User: How does this 82-residue minibinder sit on its target, a DUF3107 domain-containing protein from Actinomycetes?

Target: MSENRPEKPALVLHLAAGGEPLLFALPADAAADLGTRLTQLVKNNAVETITTREGSTVAINFAHVAVAYLDDLNRKGKVFGLH

Starting binder: SRASALSREEIERLFRETFEGASRRDTAVFLEFIERARRLSPRDRRRLLRSYARRLRRHDVGGDAERLIQMAETVLARAAAS

The two are predicted to dock like this:
């Protein structure tokens, strides 16, 4: 029931220009809401303001985002520990 | 710079970076799914994505299903824009 709920959700953005992905830690309720909207935000080239877990406000222009998804910051090394 | 539809090579790189330890077979399966989905109408693509998502959630052993679904959805969102 709740076994797949992320403990430390983060928004991960891979930009069209390349480089390292951007990670933004989010409150759990904000992450759940944002997760349902990501495809439309990318499709519509939306400009969206998010508030991070520590309270910072970040404006994201999804026109520059190639791929977006939510991840759990506690996942690192969990599934594939051999890199 | 403004995002456009990703090439096969770009999608392969992103998949491997996101799912460390994924086999070449896992990567090929994902790429073939994306290429197949890109050739469909928007309606048929949504239908295929729903079926794909249901299957991934049902067989989600490592907790990767939601990341993989969102990756596929956002990659394919650019295909619809072109």
């Amino acid at each position: 029931m709740s076994e797949n709920r992320p403990e430390k959700p983060a928004l991960v953005l891979h930009l069209a220009a390349g480089g390292e992905p951007l990670l933004f830690a989010l409150p759990a309720d904000a992450a759940a809401d944002l997760g349902t909207r990501l495809t439309q935000l990318v499709k519509n080239n939306a400009v969206e303001t998010i508030t991070t877990r520590e309270g910072s406000t970040v404006a994201i222009n999804f026109a520059h985002v190639a791929v977006a998804y939510l991840d759990d910051l506690n996942r690192k090394g969990k599934v594939f520990g051999l890199h | 710079s403004r995002a456009s539809a990703l090439s096969r090579e770009e999608i392969e790189r992103l998949f491997r970076e996101t799912f460390e330890g994924a086999s070449r077979r896992d990567t090929a399966v994902f790429l073939e799914f994306i290429e197949r989905a890109r050739r469909l109408s928007p309606r048929d693509r949504r239908r295929l994505l729903r079926s794909y998502a249901r299957r991934l959630r049902r067989h989600d052993v490592g907790g990767d299903a939601e990341r993989l679904i969102q990756m596929a959805e956002t990659v394919l969102a650019r295909a619809a824009a072109s």

Expert: All structures and binding outcomes here are computed, not measured in the lab. The binder mainly uses helix 4, which lies against a target strand and a neighboring helix. Binder Q70, T74 and R78 hydrogen-bond to the target's backbone, while D64 and R67 form salt bridges with target R75 and D71, respectively. From helix 1, binder L14 and T18 reach target H14 and Y69. The binder's N-terminal loop runs past target A63, H64 and A66.

User: What does S1A/R67Y/R78E do?

Expert: It scores far below the starting design, with no reliable placement on the target. In helix 4, it removes binder R67's salt bridge to target D71 and R78's hydrogen bonds to target N45 and the backbone of V42, F62 and V65. Glutamate cannot donate to backbone carbonyls as arginine does, a plausible cost, though the three mutations are not separated.

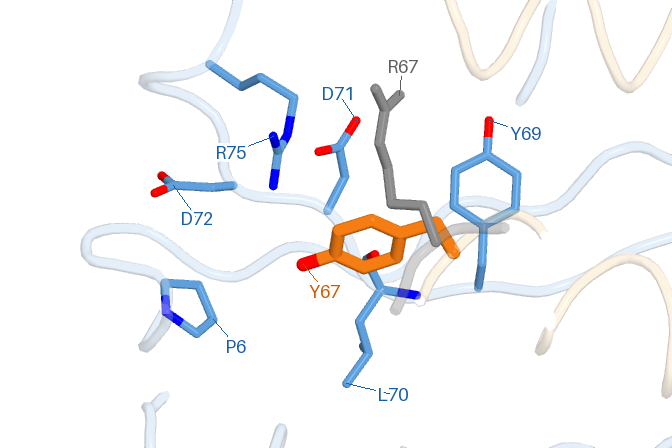
R67Y laid onto the earlier pose near target Y69, D71 and R75, with the old side chain gray, the new orange and target residues blue. Dashes in these pictures mark polar contacts in a single prediction; the description keeps to bonds found in a majority of the models.

User: And Q70M?

Expert: Predicted affinity is lower than the starting design's. Binder Q70, in helix 4, lies against target Y69 and hydrogen-bonds to the backbone of target G35 and L70. The mutant's position is uncertain, but methionine offers similar reach without the amide, suggesting that those bonds matter.

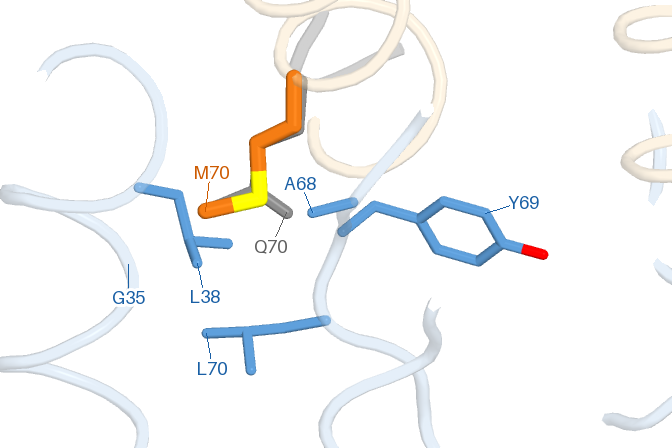
Q70M beside target G35, Y69 and L70.

User: How does A3R fare?

Expert: It is predicted to bind worse than the start. Binder A3, in the N-terminal loop, touches target H64 and shares a backbone hydrogen bond with target A63. Arginine may be too bulky for that close approach, although the mutant has no dependable pose to show it.

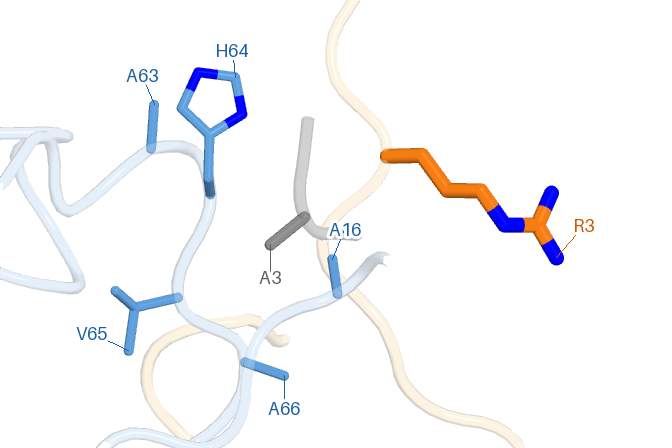
A3R laid onto the earlier pose near target A63 and H64.

User: What about R2P?

Expert: Predicted affinity is essentially unchanged, so the start remains the running best. Binder R2 only grazes target A16, A63 and H64, while proline rests against target N45. This loop arginine seems to contribute little.

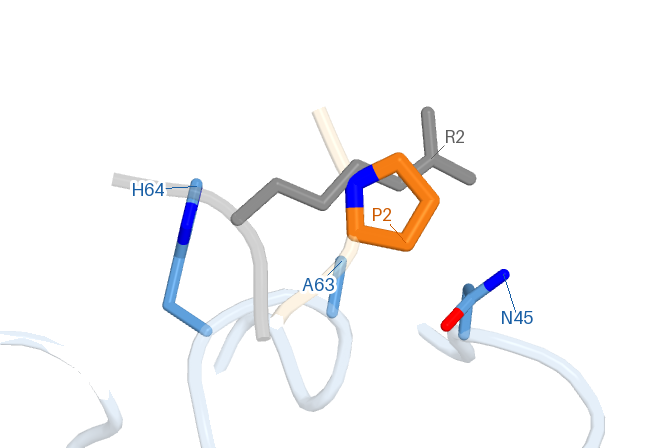
R2P with target N45, A63 and H64.

User: What happens with A3F/T18F/Q70L?

Expert: This is a far poorer predicted binder, without a trustworthy pose. The new hydrophobic side chains cannot reproduce binder T18's hydrogen bond to target Y69 or Q70's bonds to the target backbone. Added bulk at binder positions 3 and 18 could also contribute.

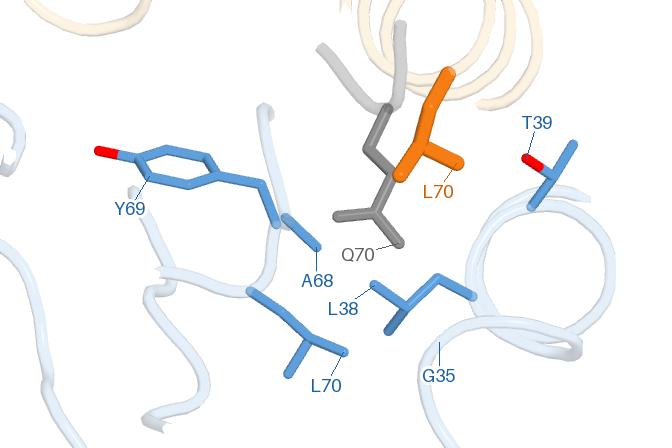
Q70L among target G35, L38, Y69 and L70.

User: And A3F alone?

Expert: It scores below the start, though by less than the triple mutant. Its placement is unclear, so the loop's contacts with target A63 and H64 may not survive. Both arginine and phenylalanine lose to alanine here, which points toward a size problem.

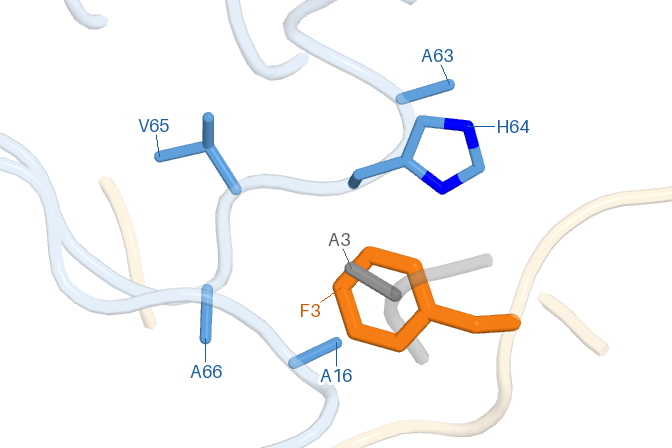
A3F near target A63, H64 and A66.

User: How does Q70F/R78S compare?

Expert: Predicted affinity is much lower, and no clear binding arrangement emerges. Phenylalanine lacks binder Q70's amide, and serine is probably too short to reach R78's partners. Two links from helix 4 to the target backbone change together, so their individual costs are unknown.

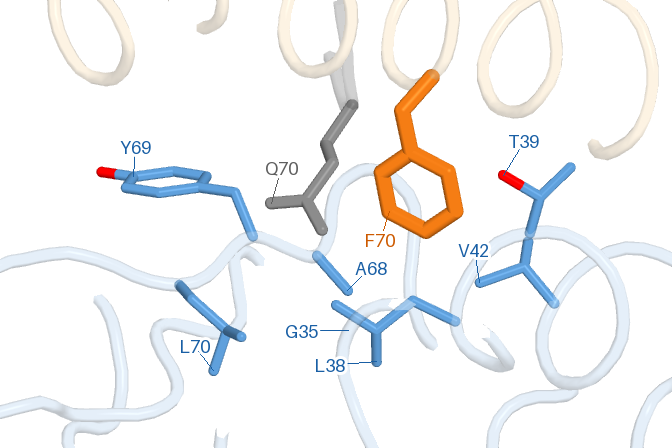
Q70F with target G35, L38, Y69 and L70.

User: What does Q70N give?

Expert: A poorer predicted binder than the start, with uncertain contacts. Asparagine keeps the amide but is one methylene shorter. Taken with Q70M, this suggests that bridging target G35 and L70 takes both glutamine's chemistry and its length.

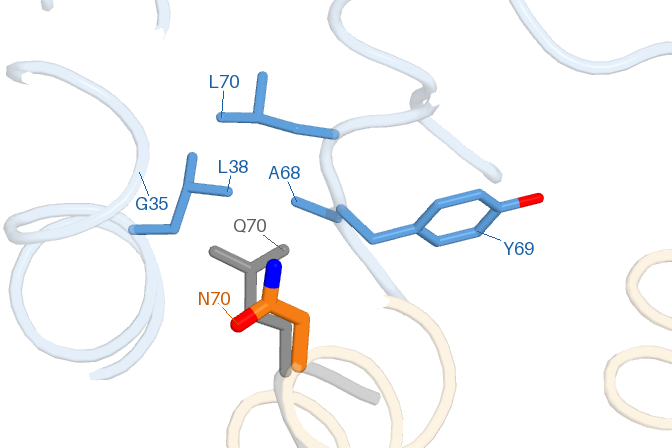
Q70N beside target G35, Y69 and L70.

User: And E20L in the binder?

Expert: It is predicted to destabilize the complex. Binder E20 sits in the loop after helix 1 and makes no lasting target contact, and the mutant cannot be placed reliably. The contacts do not explain this result.

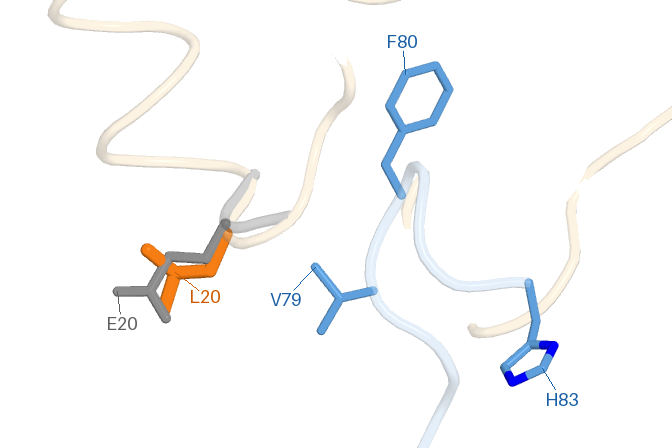
E20L with target V79, F80 and H83.

User: What about T18A?

Expert: Predicted affinity is higher, making this the running best. Binder T18, in helix 1, both hydrogen-bonds to and packs against target Y69. Alanine keeps only the packing, and binder A3 also loses its packing against target H64. The hydroxyl appears dispensable, and a smaller side chain may fit the ring more comfortably.

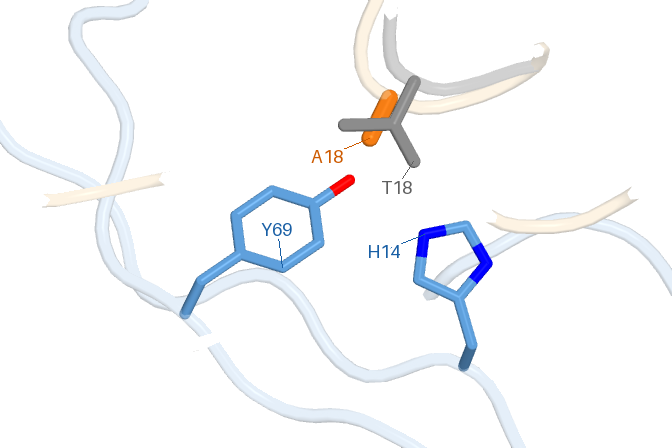
T18A beside target H14 and Y69.

User: With T18A carried forward, what does T74A do?

Expert: It scores far below the running best and has no settled pose. Binder T74, in helix 4, nestles against target V42 and A68 and hydrogen-bonds to A68's backbone. Alanine removes both the hydroxyl and the branching methyl, probably costing the bond and some packing.

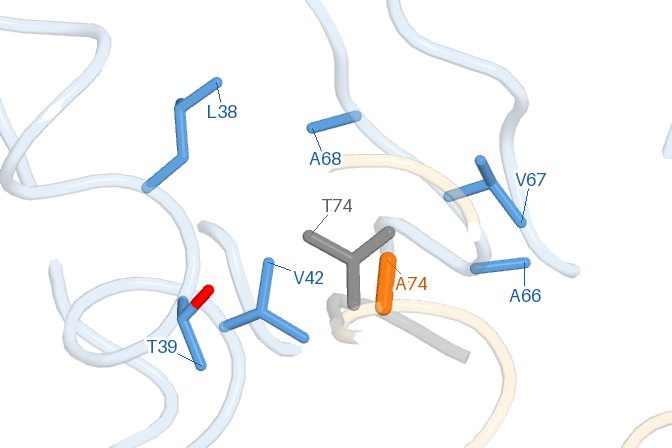
T74A laid onto the earlier pose near target V42 and A68.

User: And D64I/E73I/T74V?

Expert: This mutant is predicted to bind far worse, and its placement is doubtful. Helix 4 gives up three polar links: binder D64 to target R75, E73 to target T39, and T74 to target A68. Valine preserves threonine's shape, hinting that hydrophobic packing cannot replace this set, but no single mutation can be blamed.

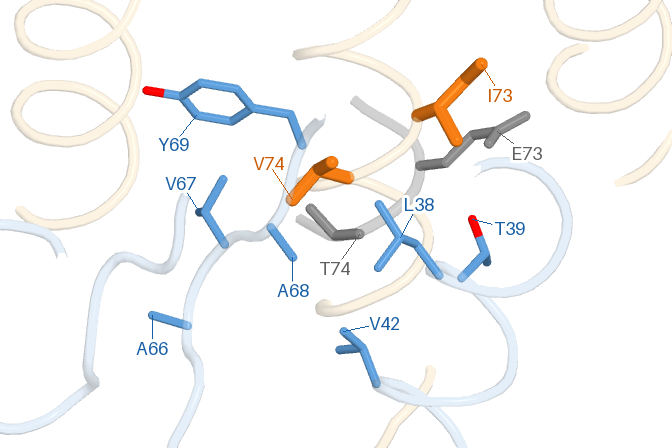
T74V and E73I laid onto the earlier pose near target T39, V42 and A68.

User: How does E17K/L49V fare?

Expert: It is a better predicted binder, and both mutations join T18A in the running best. In helix 1, binder E17 lies against target H14, whereas lysine only brushes target H14 and G19. Binder position 49, in helix 3, has no persistent target contact either way. The charge reversal may suit this surface, but the contacts do not explain the gain, and either mutation could be responsible.

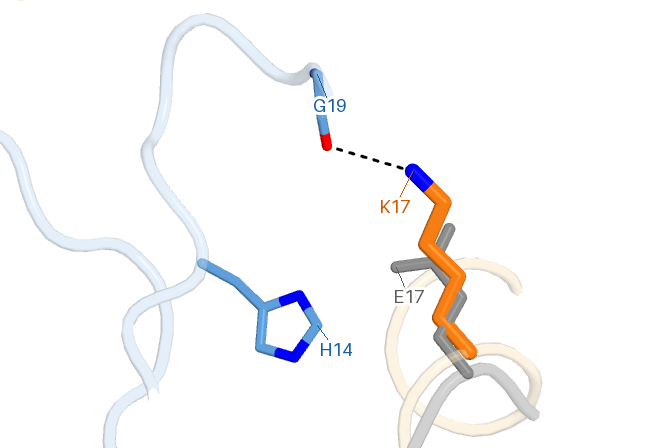
E17K near target H14 and G19.

User: What happens with V75A?

Expert: Predicted affinity is far lower. Binder V75, in helix 4, only skims target V67, and alanine likewise skims target A66 and V67, yet the binder shifts. Its N-terminal loop loses contacts with target A63, H64 and A66, while binder M71, R78 and A81 gain packing against target Y69, A63 and K43, respectively. Valine may help seat the helix despite its slight direct contact.

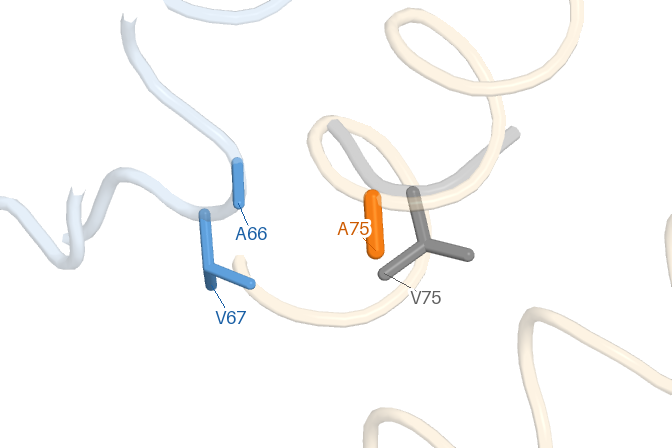
V75A beside target A66 and V67.

User: And R2E/L6Y/Q70E?

Expert: It is predicted to destabilize the complex greatly, leaving no credible pose. In the running best, binder L6 touches target A66, and Q70 packs against target L38 and Y69 while bonding to target L70's backbone. Glutamate retains glutamine's shape but adds charge and loses the donor group. That could hurt, as could the two loop mutations.

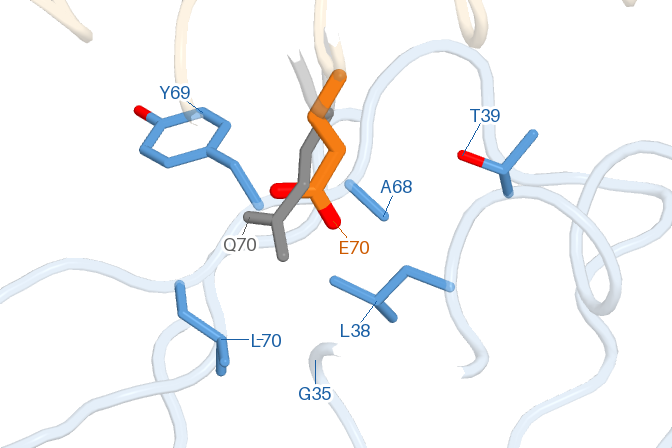
Q70E among target L38, Y69 and L70.

User: What does G63Y do?

Expert: It scores far below the running best. Binder G63, in the loop before helix 4, makes only glancing contact with target N4 and R75, and tyrosine finds no stable partner. The contacts say little, but the turn may need glycine's backbone freedom.

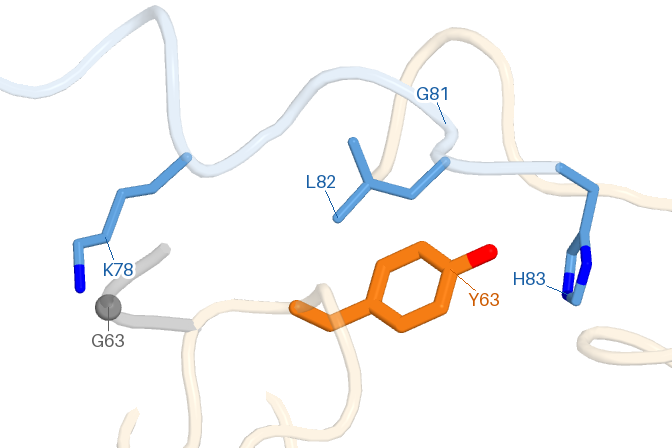
G63Y with target K78, G81, L82 and H83, the old binder laid onto the new pose.

User: How about K17A?

Expert: It is predicted to bind worse. Binder K17 lightly touches target H14 and G19, and alanine retains only the faint H14 contact. Lysine evidently contributes something, perhaps through its reach or its positive charge near target E20.

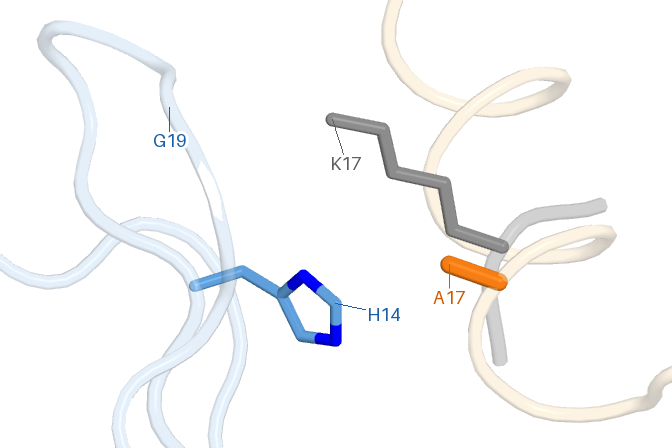
K17A near target H14 and G19.

User: And A77I?

Expert: It is predicted to stabilize the complex and joins the running best. Binder A77, in helix 4, contacts target V42 and K43. Isoleucine keeps both and reaches target T39, plausibly filling space along the target helix, and binder V75 now packs against target V67. Binder S1, A3 and L6 lose their contacts with target H64, A63 and A66. Those same losses accompany V75A, so they alone are unlikely to explain that mutant's drop.

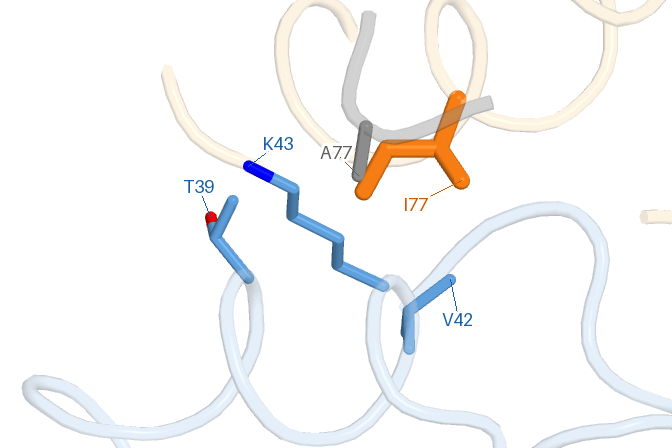
A77I against target T39, V42 and K43.

User: What does L14Y/E20P/M71F give?

Expert: Predicted affinity is higher, and all three mutations are kept. In helix 1, binder L14 contacts target H14 and V67; tyrosine adds packing against target A66 and a hydrogen bond to target L15's backbone. In helix 4, binder F71 keeps methionine's contact with target V67 and adds target Y69. Binder P20, like the glutamate before it, has no regular target partner. Elsewhere, binder K17 gains a salt bridge with target E20, and T74 gains packing against target A68. The aromatic rings may cover the target's strands more fully, though no mutation is isolated.

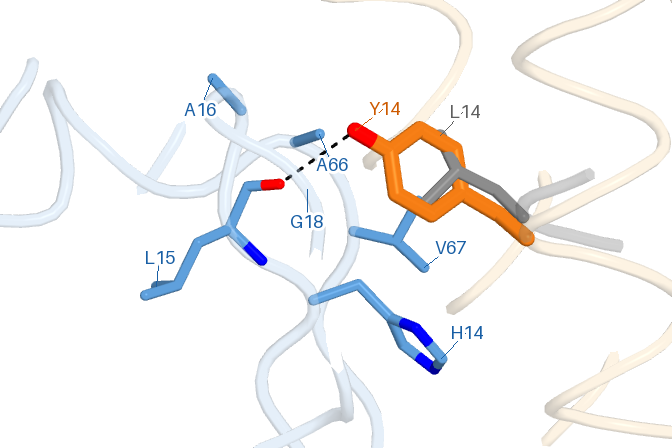
L14Y with target H14, L15, A66 and V67.

User: Which design is best overall?

Expert: The one carrying L14Y/E17K/T18A/E20P/L49V/M71F/A77I. It is predicted to bind far better than the start, with a confidently modelled interface.

Final binder: SRASALSREEIERYFRKAFPGASRRDTAVFLEFIERARRLSPRDRRRLVRSYARRLRRHDVGGDAERLIQFAETVLIRAAAS

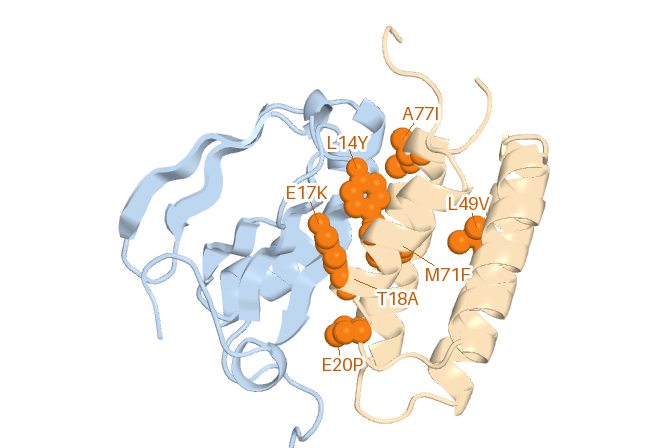
The whole final complex, target pale blue and binder pale orange, with side chains that differ from the start as orange spheres.

User: What does this target want from a binder?

Expert: The predictions favor a helix that bonds to the target's exposed backbone through binder Q70, T74 and R78. Single mutants support glutamine at 70 and threonine at 74. Support for R78, and for binder D64, R67 and E73 pairing with target R75, D71 and T39, comes only from contacts and combined mutations.

Around that polar core, they favor fitted hydrophobic packing: a small alanine at binder 18 against target Y69, valine at 75 beside target V67, and a larger isoleucine at 77 against the target helix. Aromatics at binder 14 and 71 are favored as part of a group, and lysine at 17 complements target E20.

They disfavor swapping helix 4's polar links for hydrophobic side chains, shortening binder Q70, T74 or V75, and placing bulky residues at binder A3 or G63.